The target is a flowering-plant homolog of transmembrane protein 256, possibly a single domain of it, and the binder is an antibody Fv with a heavy and a light chain.

Target sequence: MDPRLWHKVAALSALGLGSYGAHGFKPKNPSYKEVWHTASLYHLVHTAALLAAPITSRPNIFGGLLTTGIVTFSGTCYAVAYLEDRTYSRLAPIGGFAFIGAWASLLF

Starting design: VH: QVQLQESGPGLVKPSQTLSLTCSFSGFSVSTPYLGIGWIRQPSGKGLEWLAHIDYLNLKLYNPSLKSRLTISKDTSKNQVSLKITSVTAADTAVYFCARDDRFDIPGLDWGQGTLVTVSS VL: DIQMTQSTSSLSASVGDRVTITCRASQDIGDYLSWYQQKPGKAVKLLIYYASNLQSGVPSRFSGSGSGTDYTLTISSLQQEDFATYFCLQYGSNSDTFGQGTKLEIK

Co-folded model of the target and the binder:
């Protein structure tokens, strides 16, 4: 994927999924709305951080790890919430480590 | 060392609400990927899963008891609580809380249990 | 609701014996099955997770096997400290279910 598309795809998907969560998502177990909200929050926050990737010392590592974290953490949480099936949650910690790795890469 | 400790009233009268608290040492209720479950065991009987709450605040309940159960966490007190309404003698049991592994493996660490007796 | 059945409630064995304890699910649980050991006065201990994975610190004489609906805990050479009650648990759905337990006693 063209690196210039990362920011556009991340931003558009974050806005779309956030809007759906606020207006369209109506789960049977209401605690899945909170799961969706967390997914959307992490998606938006790290999308904003992705804008800074070009000015970091390792843009491909920072941007790549942020993108991996968005897909695996937020994507997993969206799937758990939408399907109302907690068994899809096992990838979430892997995405969380990717986020930690992204922010840690700024130290080195 | 991770430790969980249950706290409860010991004795509860029928029709009242049973409140249980799980306290932690060695970790926080805000620990990433933390899951806490409640399990009970009547004297001489097997284990019965009651409820689970995770780090996303997803709440899951035993379907046969769902109308009577409420699980919640309190980050300021570093605690997870369980309430059981309209108790009867059938709710007399040892109550355990247990921590899940970060990959949702249930019951990695268990508390010692607290006995609750429902009696007139 | 997924039901878990441990058909044997009590089992007598001697030190050194090979012991098997079985657990059956009412539907496929995708290997989301764990085994626990309970002794009086001690905290319940996780032995096996994901049907066959040995938890850290658990002796290698313990093993788990099975798939789908049928699962087995095996103790290859029974030790004095292994006399306890053993429970299976399924966690392959939005609700967890324990088996009834199998008490392992000295013959």
């Amino acid at each position: 994927m063209d690196p210039r598309l990362w920011h556009k795809v991340a931003a558009l998907s974050a806005l779309g999924l956030g809007s759906y969560g606020a207006h369209g998502f109506k789960p049977k177990n209401p605690s899945y709305k909170e799961v969706w909200h967390t997914a959307s929050l992490y998606h938006l926050v790290h999308t904003a951080a992705l804008l800074a990737a070009p000015i970091t010392s390792r843009p491909n590592i920072f941007g790549g790890l942020l993108t991996t974290g968005i897909v695996t953490f937020s994507g997993t949480c969206y799937a758990v919430a939408y399907l109302e099936d907690r068994t899809y949650s096992r990838l979430a910690p892997i995405g969380g480590f990717a986020f930690i790795g992204a922010w840690a890469s700024l130290l080195f | 060392q991770v430790q969980l400790q249950e706290s409860g009233p010991g004795l509860v009268k029928p029709s009242q609400t049973l409140s249980l608290t799980c306290s932690f040492s060695g970790f926080s209720v805000s620990t990433p990927y933390l899951g806490i479950g409640w399990i009970r065991q009547p004297s001489g009987k097997g284990l019965e899963w009651l409820a689970h709450i995770d780090y996303l605040n997803l709440k899951l309940y035993n379907p046969s008891l769902k109308s009577r159960l409420t699980i919640s966490k309190d980050t300021s007190k570093n605690q997870v609580s369980l309430k059981i309404t309209s108790v009867t003698a059938a709710d007399t049991a040892v109550y355990f809380c247990a921590r899940d592994d970060r990959f949702d493996i249930p019951g990695l660490d268990w508390g010692q249990g607290t006995l609750v007796t429902v009696s007139s | 609701d997924i039901q878990m059945t441990q058909s044997t409630s009590s089992l007598s064995a001697s030190v050194g014996d090979r012991v098997t304890i079985t657990c059956r699910a009412s539907q496929d649980i995708g290997d989301y099955l764990s085994w626990y050991q309970q002794k009086p006065g001690k905290a319940v201990k996780l032995l096996i997770y994901y049907a066959s994975n040995l938890q850290s610190g658990v002796p290698s004489r313990f093993s788990g096997s099975g798939s789908g609906t049928d699962y087995t805990l095996t103790i290859s050479s029974l030790q004095q400290e292994d006399f306890a009650t053993y429970f299976c648990l399924q966690y392959g759905s939005n609700s967890d279910t324990f088996g009834q337990g199998t008490k392992l006693e000295i013959k």

The site is mostly helical and takes in target N29 to T38, F73 and C77, and the stretch from E84 to F97, so it mixes hydrophobic surface with charged side chains. Residues are numbered sequentially along each chain, not by an antibody scheme, and binder residues are always marked heavy or light. Every structure and every change in binding here is computed, with nothing measured in a lab. Each variant is built on and compared with the reference, the best design up to that point.

Are heavy Y55T and heavy L60H together likely to improve, impair or maintain binding? They likely impair it, by a large margin. In the starting design, these CDR-H2 residues rest against target F73 and R86, respectively. Threonine has less reach than tyrosine and histidine is more polar than leucine, so either swap could remove useful packing. The variant cannot be placed reliably on the target, and the starting design remains the reference.

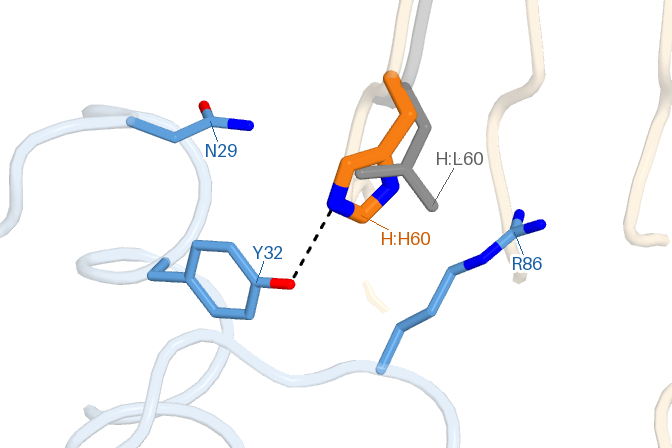
Heavy L60H is shown near target N29, Y32 and R86, with the old side chain gray, the new one orange and target residues blue. In every panel, a dashed line is a polar contact in that particular model; the text counts only contacts that most of the models share.

Following heavy L56E, how does the binder compare with the reference? It is predicted to bind far worse. The CDR-H2 leucine sits against target V35, T38 and C77, and with glutamate no dependable complex emerges. That patch is largely nonpolar, so a carboxylate would probably give up its water without finding a countercharge. The leucine stays.

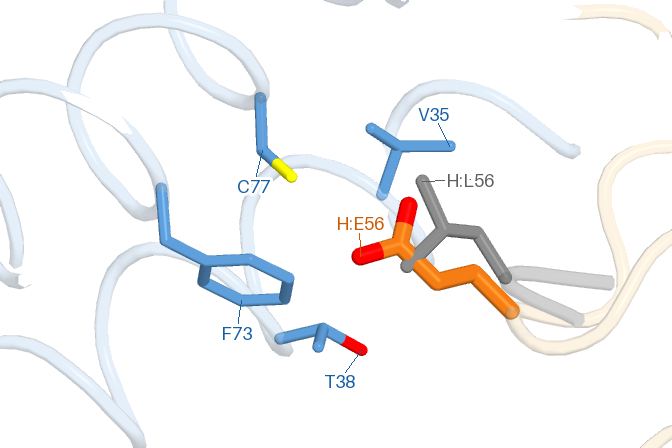
Heavy L56E is overlaid on the reference pose beside target V35, T38, F73 and C77.

True or false: with heavy H52Y and light S93P, the binder no longer binds as well as the reference? False; it is predicted to bind better. Heavy 52, in CDR-H2, only grazes target R86 with either side chain. In CDR-L3, the proline keeps a backbone hydrogen bond to R86 and adds packing against target D85. Light G92 and S95 gain backbone hydrogen bonds to R86, while light N94 loses its bond to that residue's backbone. Proline may hold the loop in a shape that suits the arginine, though neither swap can be credited alone. Both enter the reference.

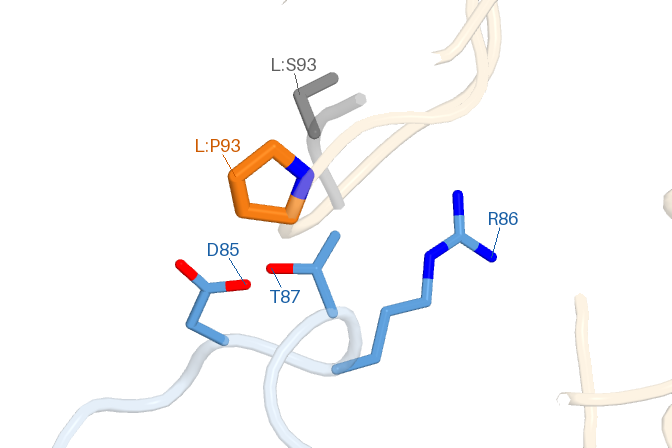
Light S93P is shown with target D85, R86 and T87.

Does the variant with heavy K59I and heavy R102L represent an improvement in binding? Yes, a predicted improvement. Heavy 59, in CDR-H2, bonds to target N29 and S31 through its backbone both before and after. In CDR-H3, the arginine leans on and hydrogen-bonds to target S89, whereas the leucine lies against target P93 and F97, and heavy D104 picks up a bond to S89. Leucine is a natural match for those nonpolar rings, but this pair does not separate its effect from the isoleucine's. Both are carried forward.

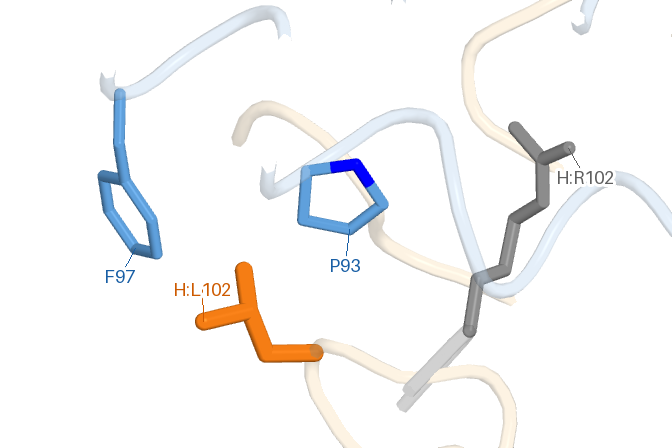
Heavy R102L is shown beside target P93 and F97, with the previous binder overlaid on the new pose.

In the model, do heavy Y52E and heavy L56F tighten or loosen the complex? They loosen the modelled complex. The glutamate turns a faint contact with target R86 into a salt bridge. The phenylalanine keeps target T38 and C77 but trades V35 for F73, and heavy L58 gains contact with target S31. Meanwhile, hydrogen bonds from heavy N57 to target E34 and from heavy D104 to target S89 disappear. The larger ring may shift the loop, or the glutamate may cost more to desolvate than it earns. Neither is kept.

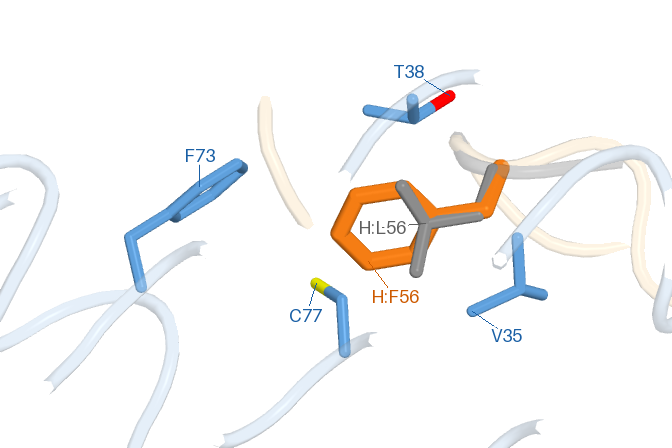
Heavy L56F is shown among target V35, T38, F73 and C77.

Is light Y32H likely to improve, impair or maintain binding? It likely maintains it. This CDR-L1 tyrosine lies against target T87 and R90, and the smaller histidine reaches only T87. Light Y91 settles more closely on target R86 and T87, which may offset the loss. The reference is unchanged.

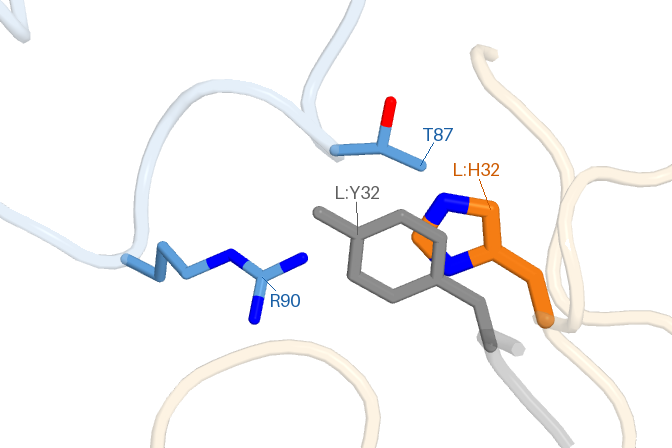
Light Y32H is shown next to target T87 and R90.

After light Y91R, how does the binder compare with the reference? It is expected to bind better. The CDR-L3 tyrosine only brushes target R86 and T87, while the arginine packs against R86 despite their like charges. Heavy L58 gains contact with target V35, and the hydrogen bonds from heavy N57 to target E34 and heavy D104 to target S89 are lost. Arginines can stack their flat ends, and light D96, which pairs with R86, may ease the repulsion, but the contacts do not clearly explain the gain. The swap joins the reference.

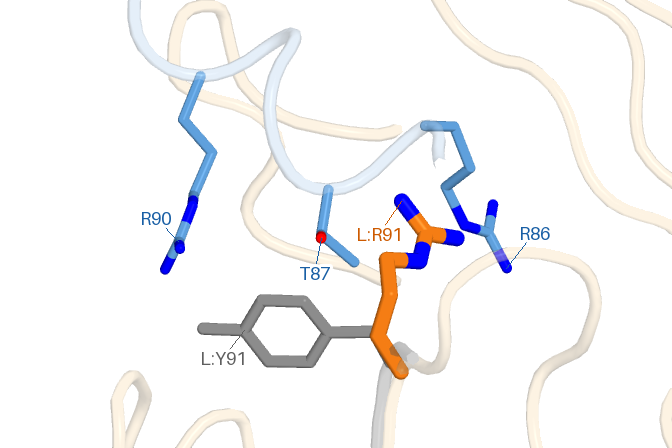
Light Y91R is shown with target R86, T87 and R90.

True or false: with heavy L102R, the binder no longer binds as well as the reference? True; it is predicted to bind much less well. The leucine rests on target P93, and restoring the original arginine leaves no trustworthy pose. This single swap supports a preference for a nonpolar side chain here. Earlier designs do dock with the arginine, however, so the size of the penalty probably depends on the other swaps now present. The leucine is retained.

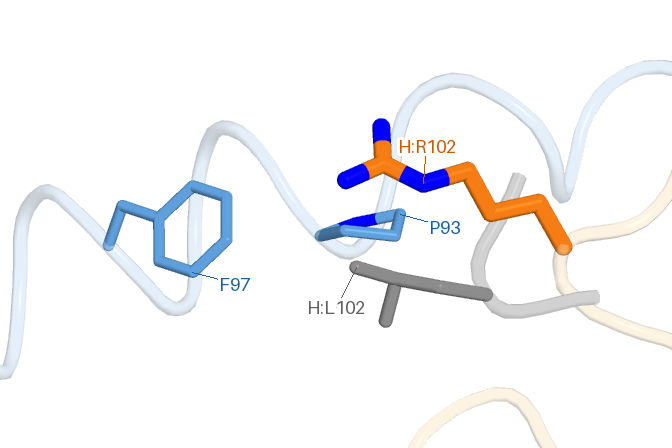
Heavy L102R is overlaid on the reference pose near target P93 and F97.

Does the light Y32E variant represent an improvement in binding? No; predicted binding is neither better nor worse. The tyrosine's packing against target T87 and R90 gives way to a salt bridge with R90. Heavy Y52 moves closer to target R86, and heavy L58 leaves target V35. The charge pair seems to be worth about as much as the ring contact it replaces, and the reference keeps its tyrosine.

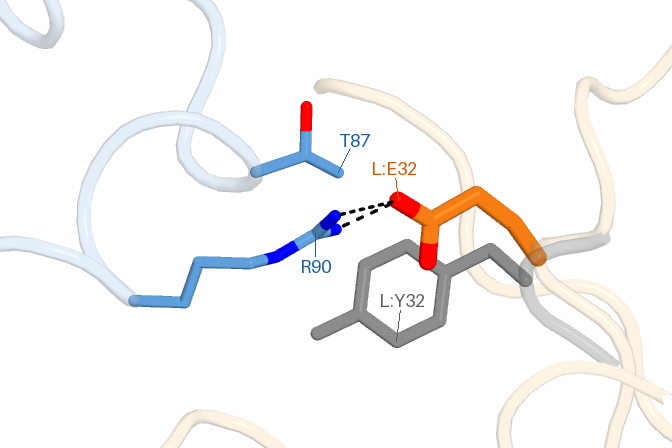
Light Y32E is shown beside target T87 and R90.

Do heavy D104E and light S95P tighten or loosen the computed complex? They are predicted to loosen it. In CDR-H3, the longer glutamate keeps the aspartate's contact with target R90 and also reaches S89. In CDR-L3, the proline loses the serine's backbone hydrogen bond to target R86. Light G92 and P93 lose their bonds to R86 too, and light P93 leaves target D85. Renewed contacts from heavy N57 to target E34 and heavy L102 to target F97 do not compensate. Proline restricts the backbone and may distort this loop, although the pairing leaves that unproven. Both swaps are dropped.

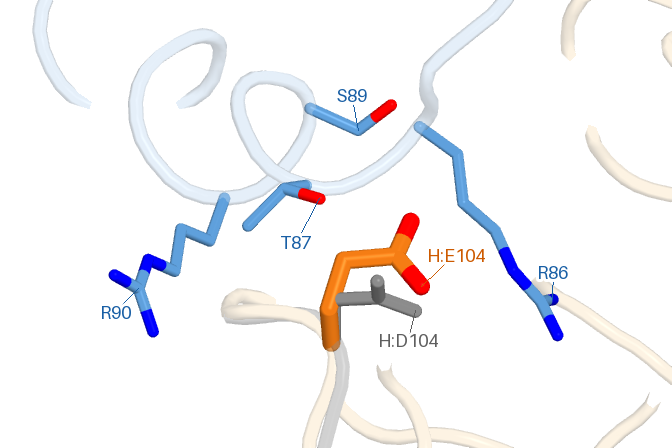
Heavy D104E is shown with target R86, T87, S89 and R90.

Would heavy Y55R with heavy D104N improve, impair or maintain binding? The pair likely maintains it. The tyrosine only skims target F73 and A92, and the arginine finds no lasting partner. The asparagine stays against target R90 and adds hydrogen bonds to target S89 and the R86 backbone. Light D31 gains a salt bridge with R90 and heavy Y52 packs against R86, but heavy L56 and L58 lose target C77 and V35, respectively. Gains and losses appear to cancel, and the reference stands.

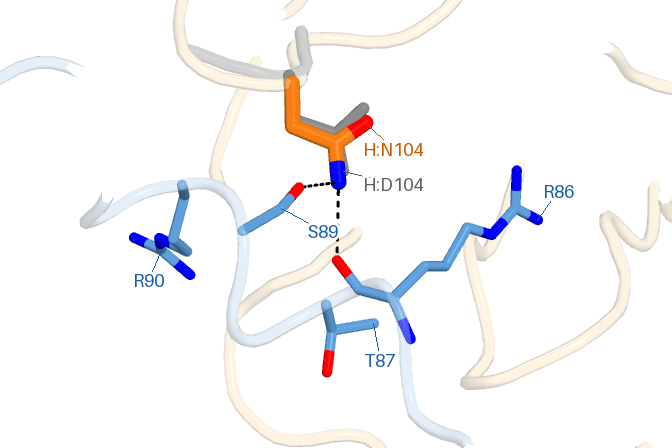
Heavy D104N is shown with target R86, T87, S89 and R90.

With light R91Y and light P93S, how does the binder compare with the reference? It is predicted to bind worse. These swaps restore the starting CDR-L3. The tyrosine makes only glancing contact with target R86, where the arginine packs against it. The serine keeps a backbone bond to R86 but gives up target D85, and light G92 and S95 lose their bonds to R86. Heavy N57, I59 and L102 gain contacts, while heavy L58 loses target V35. The result fits the idea that the loop's hold on R86 matters, and neither reversal is adopted.

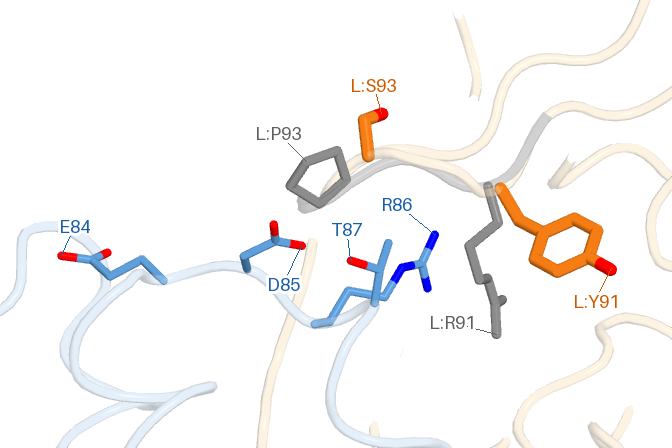
Light P93S and light R91Y are shown near target E84, D85, R86 and T87.

True or false: with heavy D104E and light Y32F, the binder no longer binds as well as the reference? False; it is expected to bind about as well. The glutamate again adds target S89 to its contact with R90, while the phenylalanine keeps target T87 and loses R90. Heavy Y52 gains packing on target R86, and heavy L58 loses target V35. Since heavy D104E is tolerated here, light S95P becomes the likelier cause of the earlier decline. The reference stays as it is.

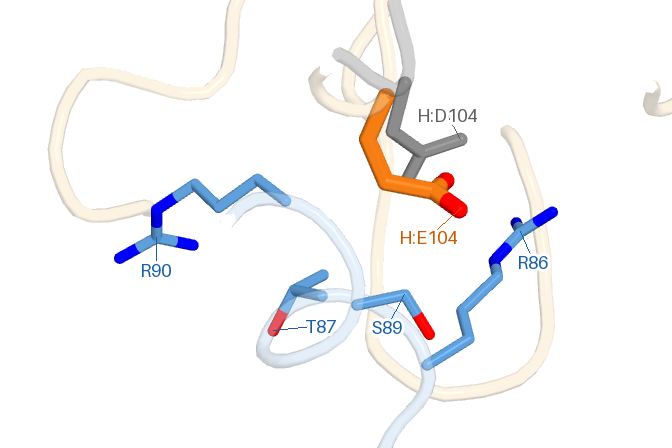
Heavy D104E is drawn alongside target R86, T87, S89 and R90.

Does the variant with heavy Y52R and heavy L60G represent an improvement in binding? No, it is a large predicted regression. In the reference, the tyrosine lightly touches target R86 and the leucine packs against it, whereas the variant has no reliable placement. Glycine removes that packing surface, and the new arginine could repel R86, so either may be responsible. Neither is carried forward.

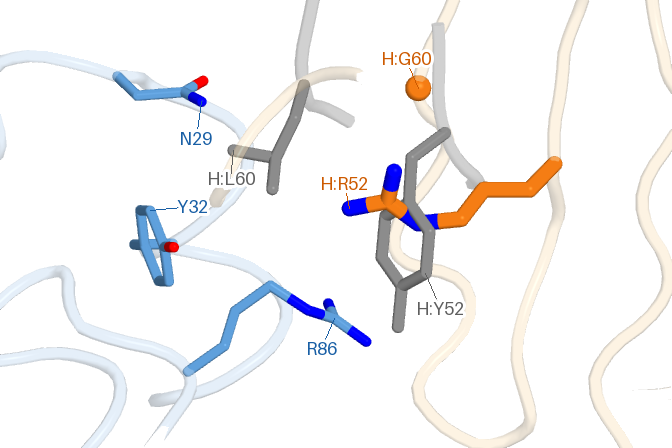
Heavy L60G and heavy Y52R are shown near target N29, Y32 and R86.

In the model, do heavy Y33R and heavy L56R tighten or loosen the complex? They are predicted to loosen it greatly. The CDR-H1 tyrosine covers target F73, A92 and P93, and the leucine covers target V35, T38 and C77. With arginines there, no convincing complex forms. Both swaps bring charge to mostly nonpolar surface, which echoes heavy L56E, though their separate costs are unknown. The reference is retained.

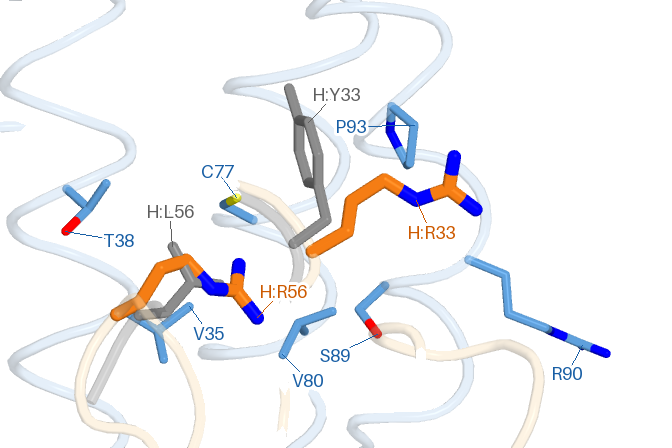
Heavy Y33R and heavy L56R are overlaid on the reference pose with target V35, T38, C77, V80, S89, R90 and P93.

Are heavy Y52R and heavy L60R likely to improve, impair or maintain binding? They likely impair it severely. The tyrosine and leucine beside target R86 both become positively charged, and the binder's position is again too uncertain to read contacts from. With light R91 already close by, charge crowding is a plausible reason. Both swaps are set aside.

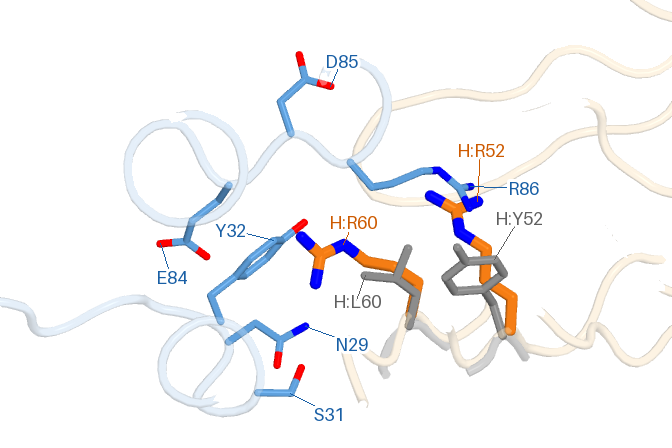
Heavy L60R and heavy Y52R are overlaid on the reference pose with target N29, S31, Y32, E84, D85 and R86.

Following light P93Q and light S95Y, how does the binder compare with the reference? It is predicted to bind comparably. Glutamine preserves the proline's packing against target D85 and its backbone-to-backbone bond with target R86. The tyrosine loses the serine's backbone bond and only grazes R86. Proline is therefore apparently not essential at light 93, nor is that bond at light 95. The reference does not change.

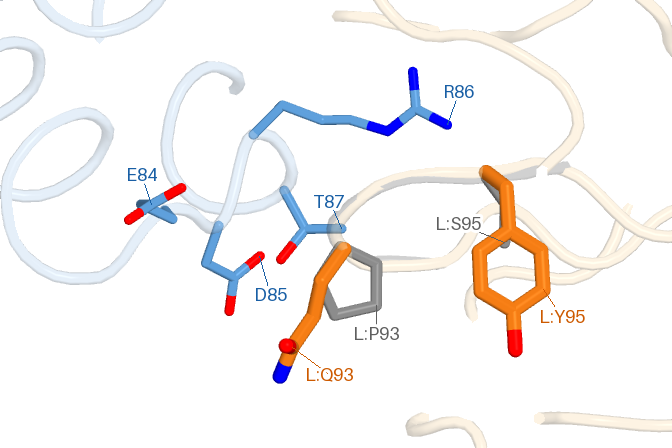
Light P93Q and light S95Y are shown with target E84, D85, R86 and T87.

The best design overall carries heavy H52Y, K59I and R102L with light Y91R and S93P. It is predicted to bind far better than the starting design, and its modelled interface is a confident one.

Final design: VH: QVQLQESGPGLVKPSQTLSLTCSFSGFSVSTPYLGIGWIRQPSGKGLEWLAYIDYLNLILYNPSLKSRLTISKDTSKNQVSLKITSVTAADTAVYFCARDDLFDIPGLDWGQGTLVTVSS VL: DIQMTQSTSSLSASVGDRVTITCRASQDIGDYLSWYQQKPGKAVKLLIYYASNLQSGVPSRFSGSGSGTDYTLTISSLQQEDFATYFCLQRGPNSDTFGQGTKLEIK

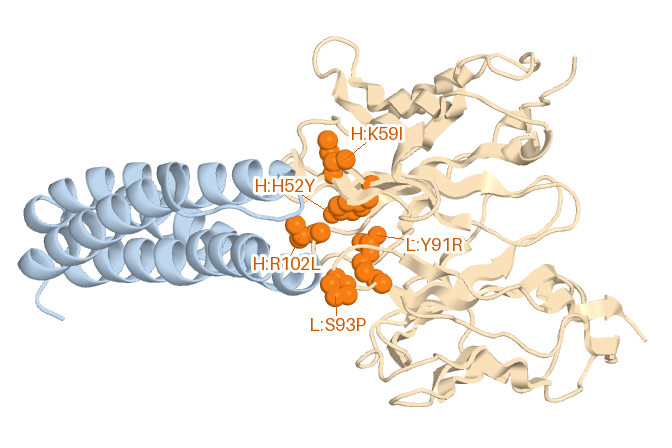
The whole final complex shows the target in pale blue, the binder in pale orange and the side chains that differ from the start as orange spheres.

What does this target want from a binder? The predictions favor uncharged cover for its hydrophobic surface: leucine at heavy 56 against target V35, T38 and C77, and leucine at heavy 102 against target P93, supported by the aromatic heavy Y33 and F103. They also favor surrounding target R86 with packing from heavy L58, heavy L60 and light R91, a salt bridge from light D96, and hydrogen bonds from the CDR-L3 backbone, where proline or glutamine fits light 93. There is more freedom around target R90: light 32 accepts aromatic or acidic side chains, and heavy 104 appears to accept aspartate, glutamate or asparagine.

The clearest things to avoid are charge at heavy 56 and arginine at heavy 102. Arginine at heavy 33 or 52, replacement of heavy L60 and proline at light 95 also go with weaker predicted binding, though only as members of pairs. A new salt bridge or hydrogen bond is not enough to expect a gain, especially when it comes at the expense of existing packing.